# A nanobody against a cyanobacterial monooxygenase

Our target was antibiotic biosynthesis monooxygenase from Cyanobacteriota, possibly a single domain of it.

Target sequence: MTILTVIARIQAKPGMEKQMQQDLLDIVKPTRSEAGCITFDLLTDTNNPTIFMLYENWESQAALDAHFEQPYVKRVLAAYEVTLAEPIVANFLRKIEP

Starting nanobody, numbered sequentially along the chain: QVQLVESGGGLVQPGGSLRLSCAASGFTVRRKGMAWFRQAPGKEREGVSWLSANSDITTYVDSVKDRFTISRHNANNTVYLQMNMLKPEDTAIYYCAASFFAYPLTSPSYYDYWGQGTQVTVSS

The predicted pose of the binder on its target:
């Protein structure tokens, strides 16, 4: 099984940290219930309160593509016009095994 | 309000060239991942070319590599697709798309804003 790992860095505008956190937190439980979602963790940077990270593992590209079609995800994306400071930097990764 | 407006399509003979324009409003094109997609009659929409936010990392589908060039003009907030050595199989509606993600993403699922499209027809 080839797991697709995503690490996304999402930076809130100064003053929007609480709103960004709530927006992202609201999708954690629904995302974890999606078919093919293995891991979906919301992380905050301990030194910079504007920085959030998503650490994700998915069973397939198709499962990840379907995630971006979910209405709750689309709501967070729409909120980014107000909350997001910089374009999202995401890496789409595969584990390299020893 | 975000809007993307494509222009520059038309009828051209095989081997010809066209330059498509995507004029953006409501955001700065440098600050979004930008892409061109196309859809031929009876086919699914497919990615053609991608341009990263903030940097000039570009990616192309193999069938257009070395013939098409994506570029960004920040001063007029416009993205271009220069299409050279056009072939009949390039006939399609071409769509401009924008994403909150910085780096090129191939699937249309990652694009949040889309234009209405411009028709490109390559025939003798």
């Amino acid at each position: 099984m080839t797991i697709l790992t995503v690490i996304a860095r999402i930076q809130a505008k100064p003053g929007m940290e609480k709103q960004m956190q709530q927006d992202l937190l609201d999708i954690v439980k629904p995302t974890r219930s999606e078919a093919g979602c293995i891991t979906f963790d919301l992380l905050t940077d301990t030194n910079n309160p504007t920085i959030f990270m998503l650490y994700e593992n998915w069973e397939s590209q198709a499962a990840l593509d379907a995630h971006f079609e979910q209405p709750y995800v689309k709501r967070v994306l729409a909120a980014y016009e107000v909350t997001l400071a910089e374009p999202i930097v995401a890496n789409f990764l595969r584990k390299i095994e020893p | 309000q975000v809007q993307l407006v494509e222009s520059g399509g038309g009828l051209v003979q095989p081997g010809g060239s066209l330059r498509l324009s995507c004029a953006a409003s409501g955001f700065t094109v440098r600050r979004k991942g930008m892409a061109w997609f196309r859809q031929a009659p009876g086919k699914e929409r497919e990615g053609v070319s991608w341009l990263s936010a903030n940097s000039d990392i570009t990616t192309y589908v193999d069938s257009v590599k070395d013939r098409f060039t994506i570029s960004r003009h920040n001063a007029n907030n416009t993205v271009y697709l220069q299409m050279n050595m056009l072939k009949p199989e390039d006939t399609a509606i071409y769509y401009c798309a924008a994403s909150f993600f910085a780096y090129p993403l191939t699937s249309p699922s990652y694009y949040d804003y889309w234009g209405q499209g411009t028709q490109v027809t390559v025939s003798s």

Every structure and binding effect here came from computation, so take them as plausible estimates rather than measurements.

## CDR1, CDR3 and the target's strand

Let's begin with K32Y, under which predicted binding was far worse. Lys32, in CDR1, had formed a salt bridge with Glu81 on a target helix. Tyrosine made no lasting contact, and CDR2's Ala53 also lost touch with target Pro87. Losing the charge pair was the likely cost, so the starting design remained the current lead.

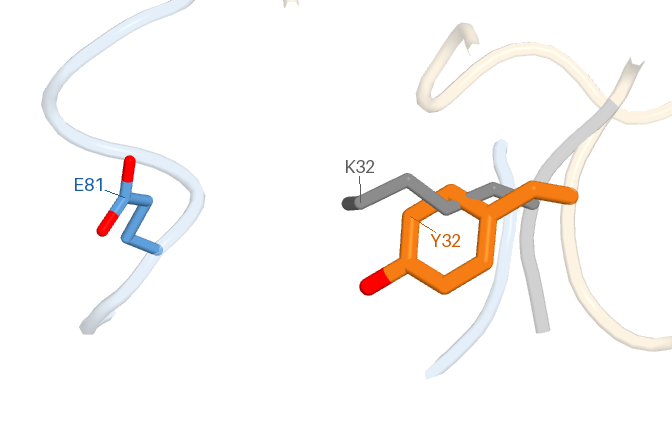
K32Y near target Glu81, with the old side chain gray, the new one orange and target residues blue. Here and below, any dashes link polar atoms that lie close in one sampled model; the discussion ignores those that don't recur across predictions.

Under G33V+A102R+S107R, predicted affinity went up, and this mutant became the current lead. Position 33, in CDR1, had no stable contact before or after. In CDR3, Arg102 kept alanine's backbone hydrogen bond to Ile88 on a target strand, while its longer side chain lay against Pro87 and Val89. Ser107 had only grazed target Asp65, whereas Arg107 formed a salt bridge with it and rested against Gln61.

Around them, the binder's Phe101 and Tyr110 reached target Phe92, and Ser109 switched its hydrogen bond from target Glu69 to Asp65. Binder Arg31 lost its salt bridge to Glu86, and Tyr110 its hydrogen bond to Asp65. With three substitutions together, we couldn't yet credit any one.

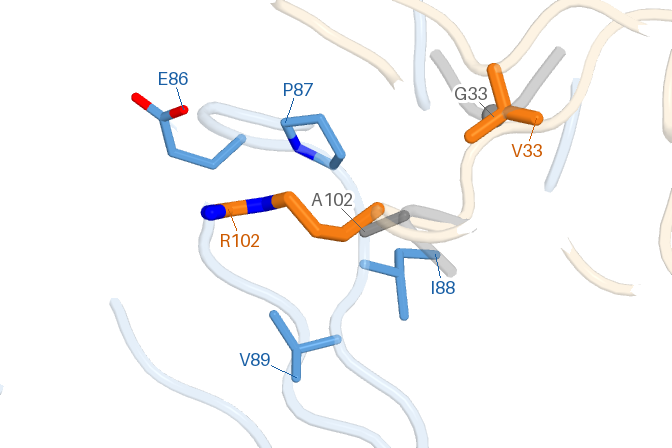
A102R and G33V, with target Glu86, Pro87, Ile88 and Val89.

For F101V, the model called binding weaker than the current lead's. The ring of Phe101, in CDR3, had spanned target Phe68, Ile88, Ala90 and Phe92. Valine reached only Ala90, and neighboring Arg102 let go of target Val89. Valine was probably too short to cover this hydrophobic patch.

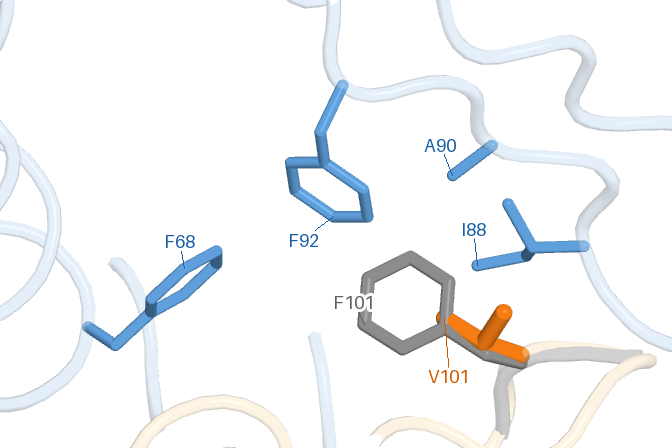
F101V, with target Phe68, Ile88, Ala90 and Phe92.

Next door, under F100I, computed binding was far worse. Phe100 had nestled against target Leu77, Tyr80, Glu81 and Leu84, with its backbone hydrogen-bonded to Ile88. The isoleucine mutant could not be placed reliably, which suggested that hydrophobicity alone was no substitute for a broad, flat ring.

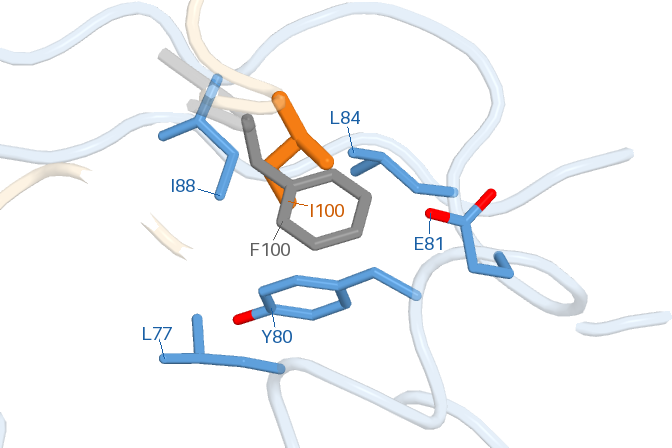
F100I laid onto the earlier design's pose, with target Leu77, Tyr80, Glu81, Leu84 and Ile88.

## CDR3 along the target's helices

Under the reversion R107S, predicted affinity went down. Serine gave up the salt bridge to target Asp65 and the contact with Gln61. Binder Ser109 and Tyr110 returned to their earlier hydrogen bonds, and both Phe101 and Tyr110 left target Phe92. This isolated Arg107 as a contributor, perhaps by positioning the loop as well as pairing charges.

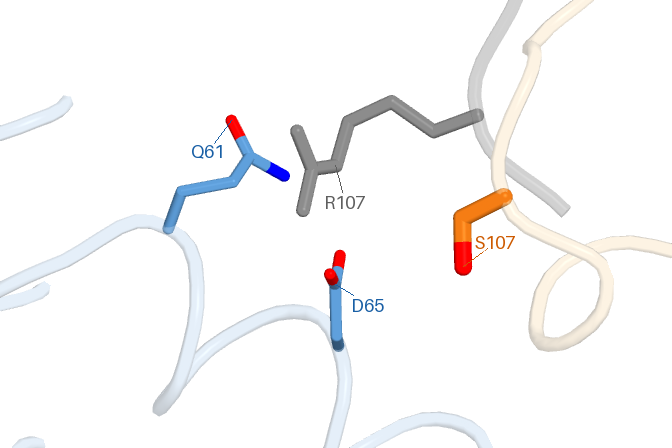
R107S, with target Gln61 and Asp65.

With S109K, the binding prediction weakened relative to the current lead. Ser109 had touched and hydrogen-bonded to target Asp65. Lysine kept the touch and traded the hydrogen bond for a salt bridge to Glu69. Notice that a new salt bridge was no guarantee of a gain.

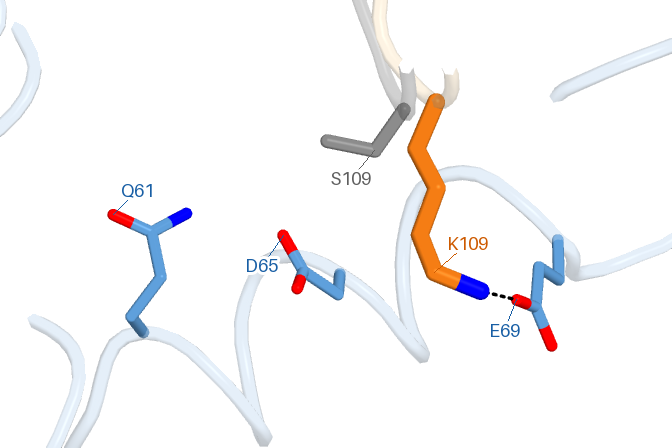
S109K, with target Gln61, Asp65 and Glu69.

Under Y110L, modelled binding was far worse. Tyr110 had done two jobs, hydrogen-bonding to target Gln61 and pressing against Leu64, Phe68 and Phe92. Leucine has neither the hydroxyl nor the ring, and the model found no trustworthy arrangement for the complex. We couldn't tell which loss mattered more.

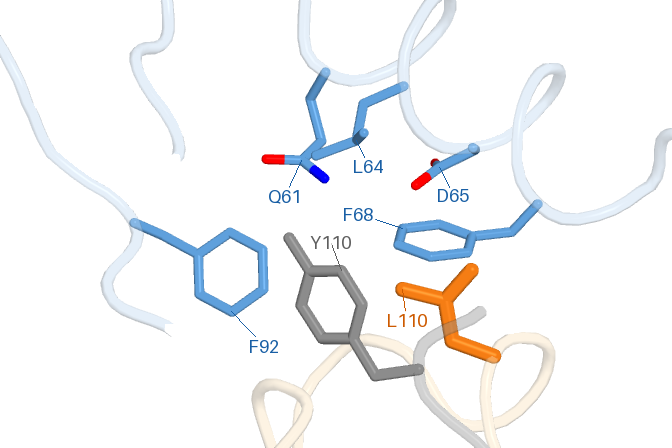
Y110L, with target Gln61, Leu64, Asp65, Phe68 and Phe92.

Under S109R, expected affinity fell sharply. Like lysine, arginine lost serine's hydrogen bond, stayed against target Asp65 and paired with Glu69. Perhaps a long, positive side chain fitted poorly so close to the binder's own Arg107.

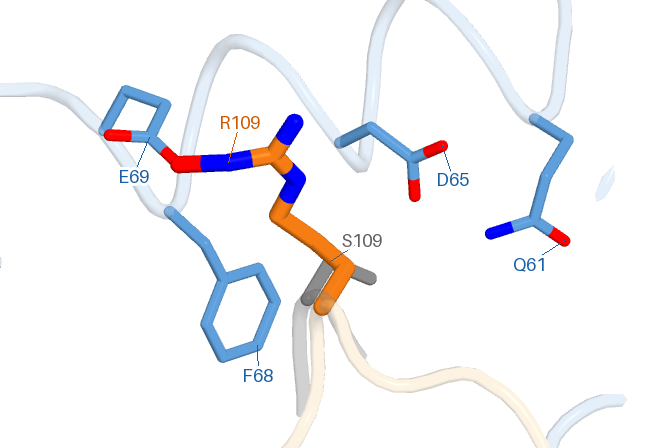
S109R, with target Gln61, Asp65, Phe68 and Glu69.

For Y113V, the computed verdict was much weaker binding. Tyr113, late in CDR3, had leaned on and hydrogen-bonded to target Glu81, the same residue that Lys32 engaged. The valine mutant had no dependable binding geometry, plausibly because a short, nonpolar side chain could not serve that carboxylate.

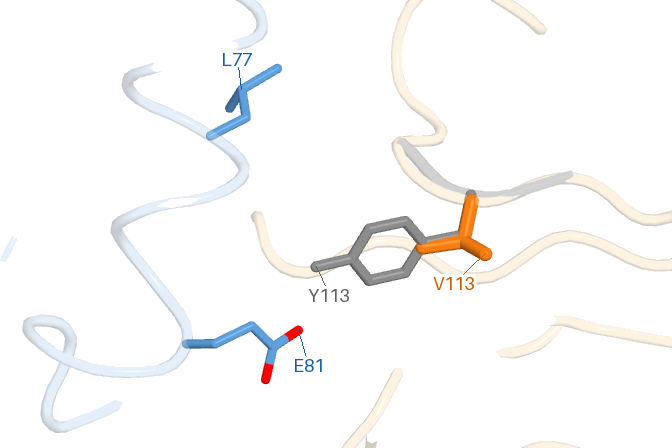
Y113V laid onto the earlier design's pose, with target Leu77 and Glu81.

Under S109P, predicted binding was essentially unaffected, and we kept serine. Proline still touched target Asp65 without the hydrogen bond, while binder Phe101 slipped off Phe92. So that hydrogen bond looked dispensable, and the trouble with lysine and arginine was more likely their length or charge.

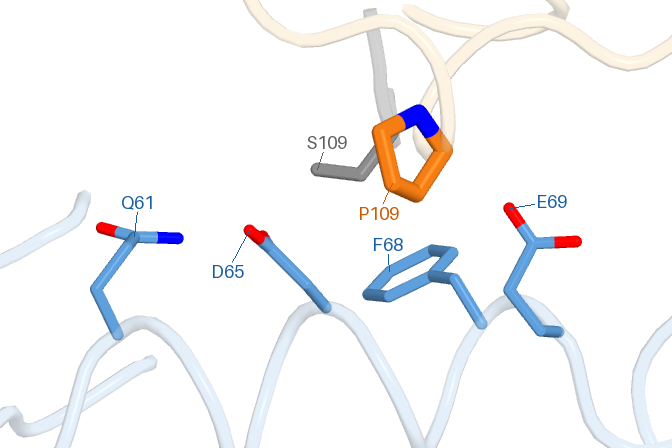
S109P, with target Gln61, Asp65, Phe68 and Glu69.

## CDR3 between strand and helices

Under F100T, computed affinity dropped steeply. Small, polar threonine replaced the ring that had lain among target Leu77, Tyr80, Glu81 and Leu84, and the complex could not be modelled with confidence. Threonine and isoleucine both branch near the backbone, and apparently neither could fill this site.

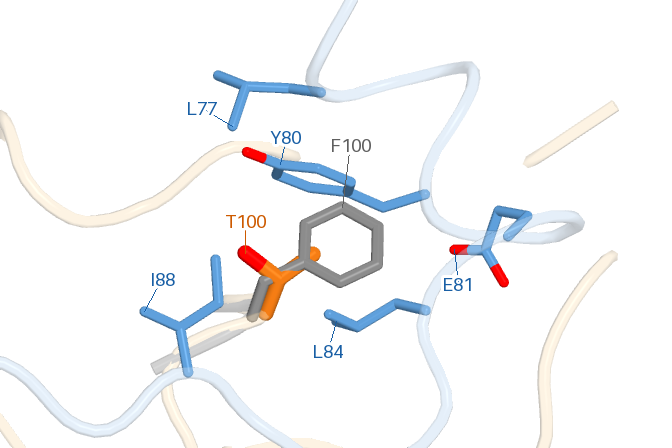
F100T laid onto the earlier design's pose, with target Leu77, Tyr80, Glu81, Leu84 and Ile88.

With Y103D, the model judged binding improved, and this mutant became the current lead. Tyr103 had made no persistent target contact, and aspartate only brushed Ala90 on the strand. Binder Arg31 even lost its hydrogen bond to the backbone of target Ala85. The contacts did not explain this gain.

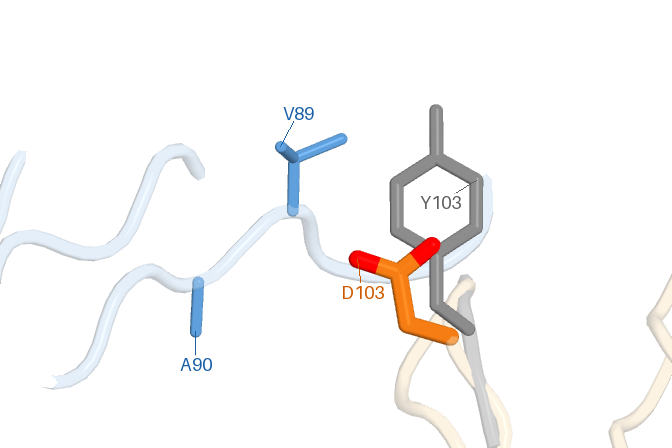
Y103D, with target Val89 and Ala90.

Under R107S, now in this background, predicted binding was far worse. Serine did hydrogen-bond to target Asp65, and binder Ala53 regained Pro87. But the salt bridge and the Gln61 contact disappeared, as did Ser109's hydrogen bond to Asp65. A neutral hydrogen bond seemed a poor replacement for arginine's charge and reach.

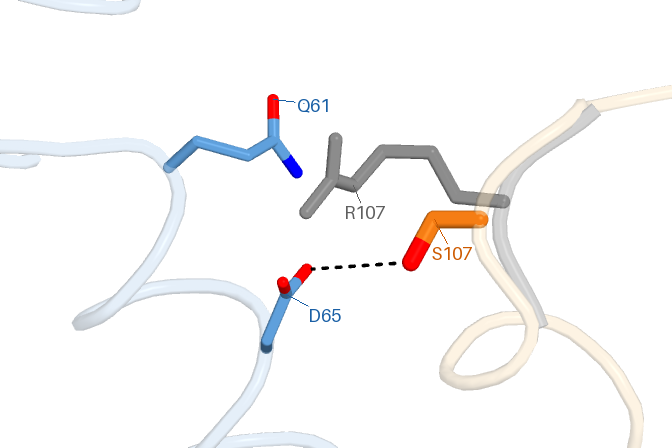
R107S, with target Gln61 and Asp65.

Under D112A, modelled affinity rose, and we carried this mutant forward as the current lead. Asp112, in CDR3, had sat against Leu77 on a target helix, whereas alanine scarcely reached it. Less contact was evidently acceptable, perhaps because a carboxylate pays to shed water beside a hydrophobic side chain.

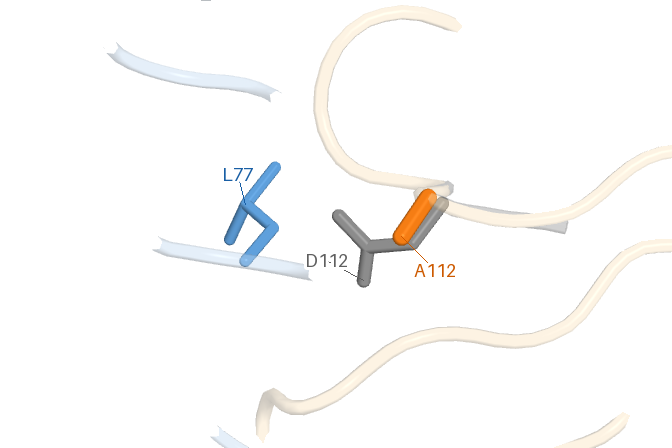
D112A, with target Leu77.

## The patch around target Phe92

For L105I, the binding forecast was weaker than for the current lead. Leucine and isoleucine both touched Phe92 on the target strand, so the contacts offered no explanation. Branching closer to the backbone may have suited this part of CDR3 less well.

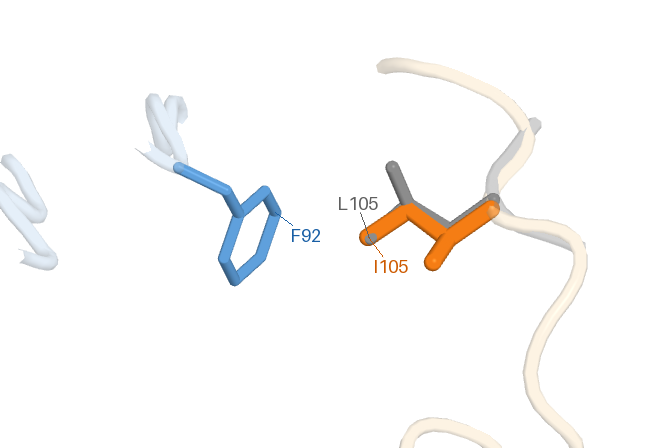
L105I, with target Phe92.

Under F101K, computed binding was worse. In the current lead, Phe101 touched target Phe68, Ile88 and Ala90. Lysine kept the latter two but lost Phe68, and it brought a charge to a nonpolar patch without gaining a salt bridge.

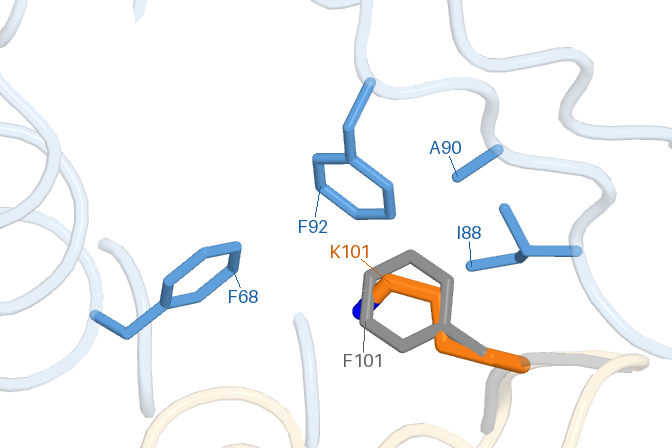
F101K, with target Phe68, Ile88, Ala90 and Phe92.

Under L105G, predicted affinity held about steady, and leucine stayed. Glycine abandoned target Phe92, and binder Arg102 lost its contact with Pro87. Leucine's packing therefore seemed optional, which made the isoleucine penalty look more like a problem of shape.

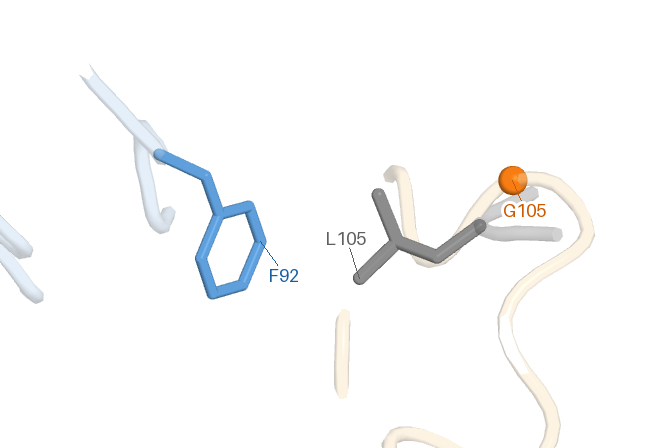
L105G, with target Phe92.

With F101Y, the model called binding roughly unchanged, and we retained phenylalanine. Tyrosine kept target Ile88 and Ala90 and exchanged Phe68 for Phe92, while binder Arg102 came off Pro87. Taken with valine and lysine, this suggested that having a ring mattered more than which aromatic neighbor it touched.

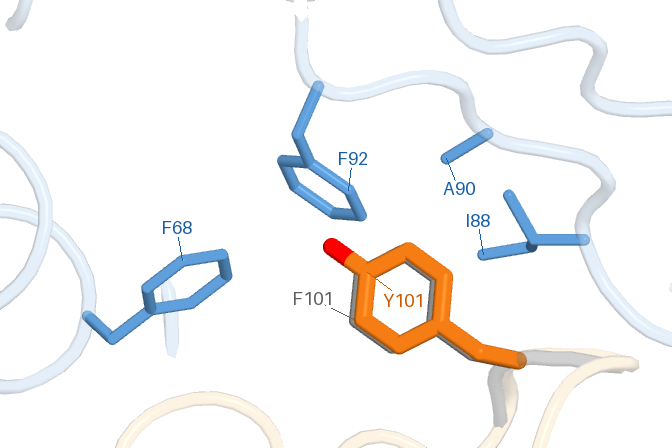
F101Y, with target Phe68, Ile88, Ala90 and Phe92.

## What this target wanted

The best design overall carried G33V+A102R+Y103D+S107R+D112A. It was predicted to bind far better than the starting nanobody, with a confidently modelled interface.

Final sequence: QVQLVESGGGLVQPGGSLRLSCAASGFTVRRKVMAWFRQAPGKEREGVSWLSANSDITTYVDSVKDRFTISRHNANNTVYLQMNMLKPEDTAIYYCAASFFRDPLTRPSYYAYWGQGTQVTVSS

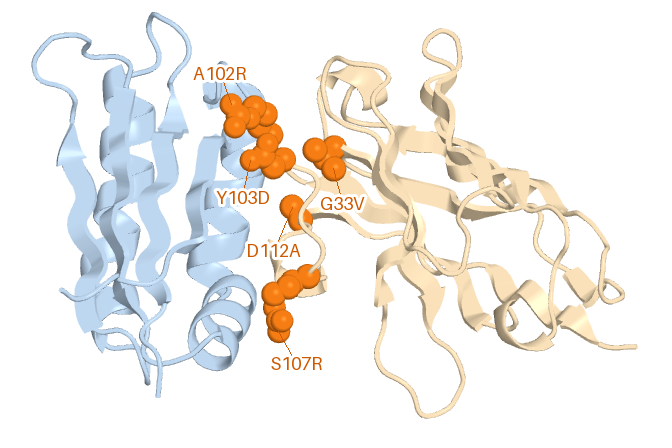
The final complex, with the target pale blue, the binder pale orange and side chains that differ from the start as orange spheres.

So what should you take home? The predictions favored an aromatic core in CDR3: Phe100 against target Leu77, Tyr80 and Leu84, phenylalanine or tyrosine at 101 over Ile88 and Ala90, and Tyr110 against Leu64, Phe68 and Phe92. The binder's backbone at 100 and 102 hydrogen-bonded to target Ile88, with Arg102 lying over Pro87 and Val89, although neither that arginine nor Val33 was tested alone.

They also favored specific partners for two target acids: Lys32 and Tyr113 for Glu81, and Arg107 for Asp65. Elsewhere on the binder, they preferred compact serine or proline at 109, alanine over aspartate at 112 and, for unclear reasons, aspartate over tyrosine at 103. Position 105 accepted leucine or glycine.

The changes to avoid, by these predictions, were replacing the interface aromatics with nonaromatic side chains, removing the positive charges at 32 or 107, putting isoleucine at 105, and reaching for target Glu69 with lysine or arginine at 109.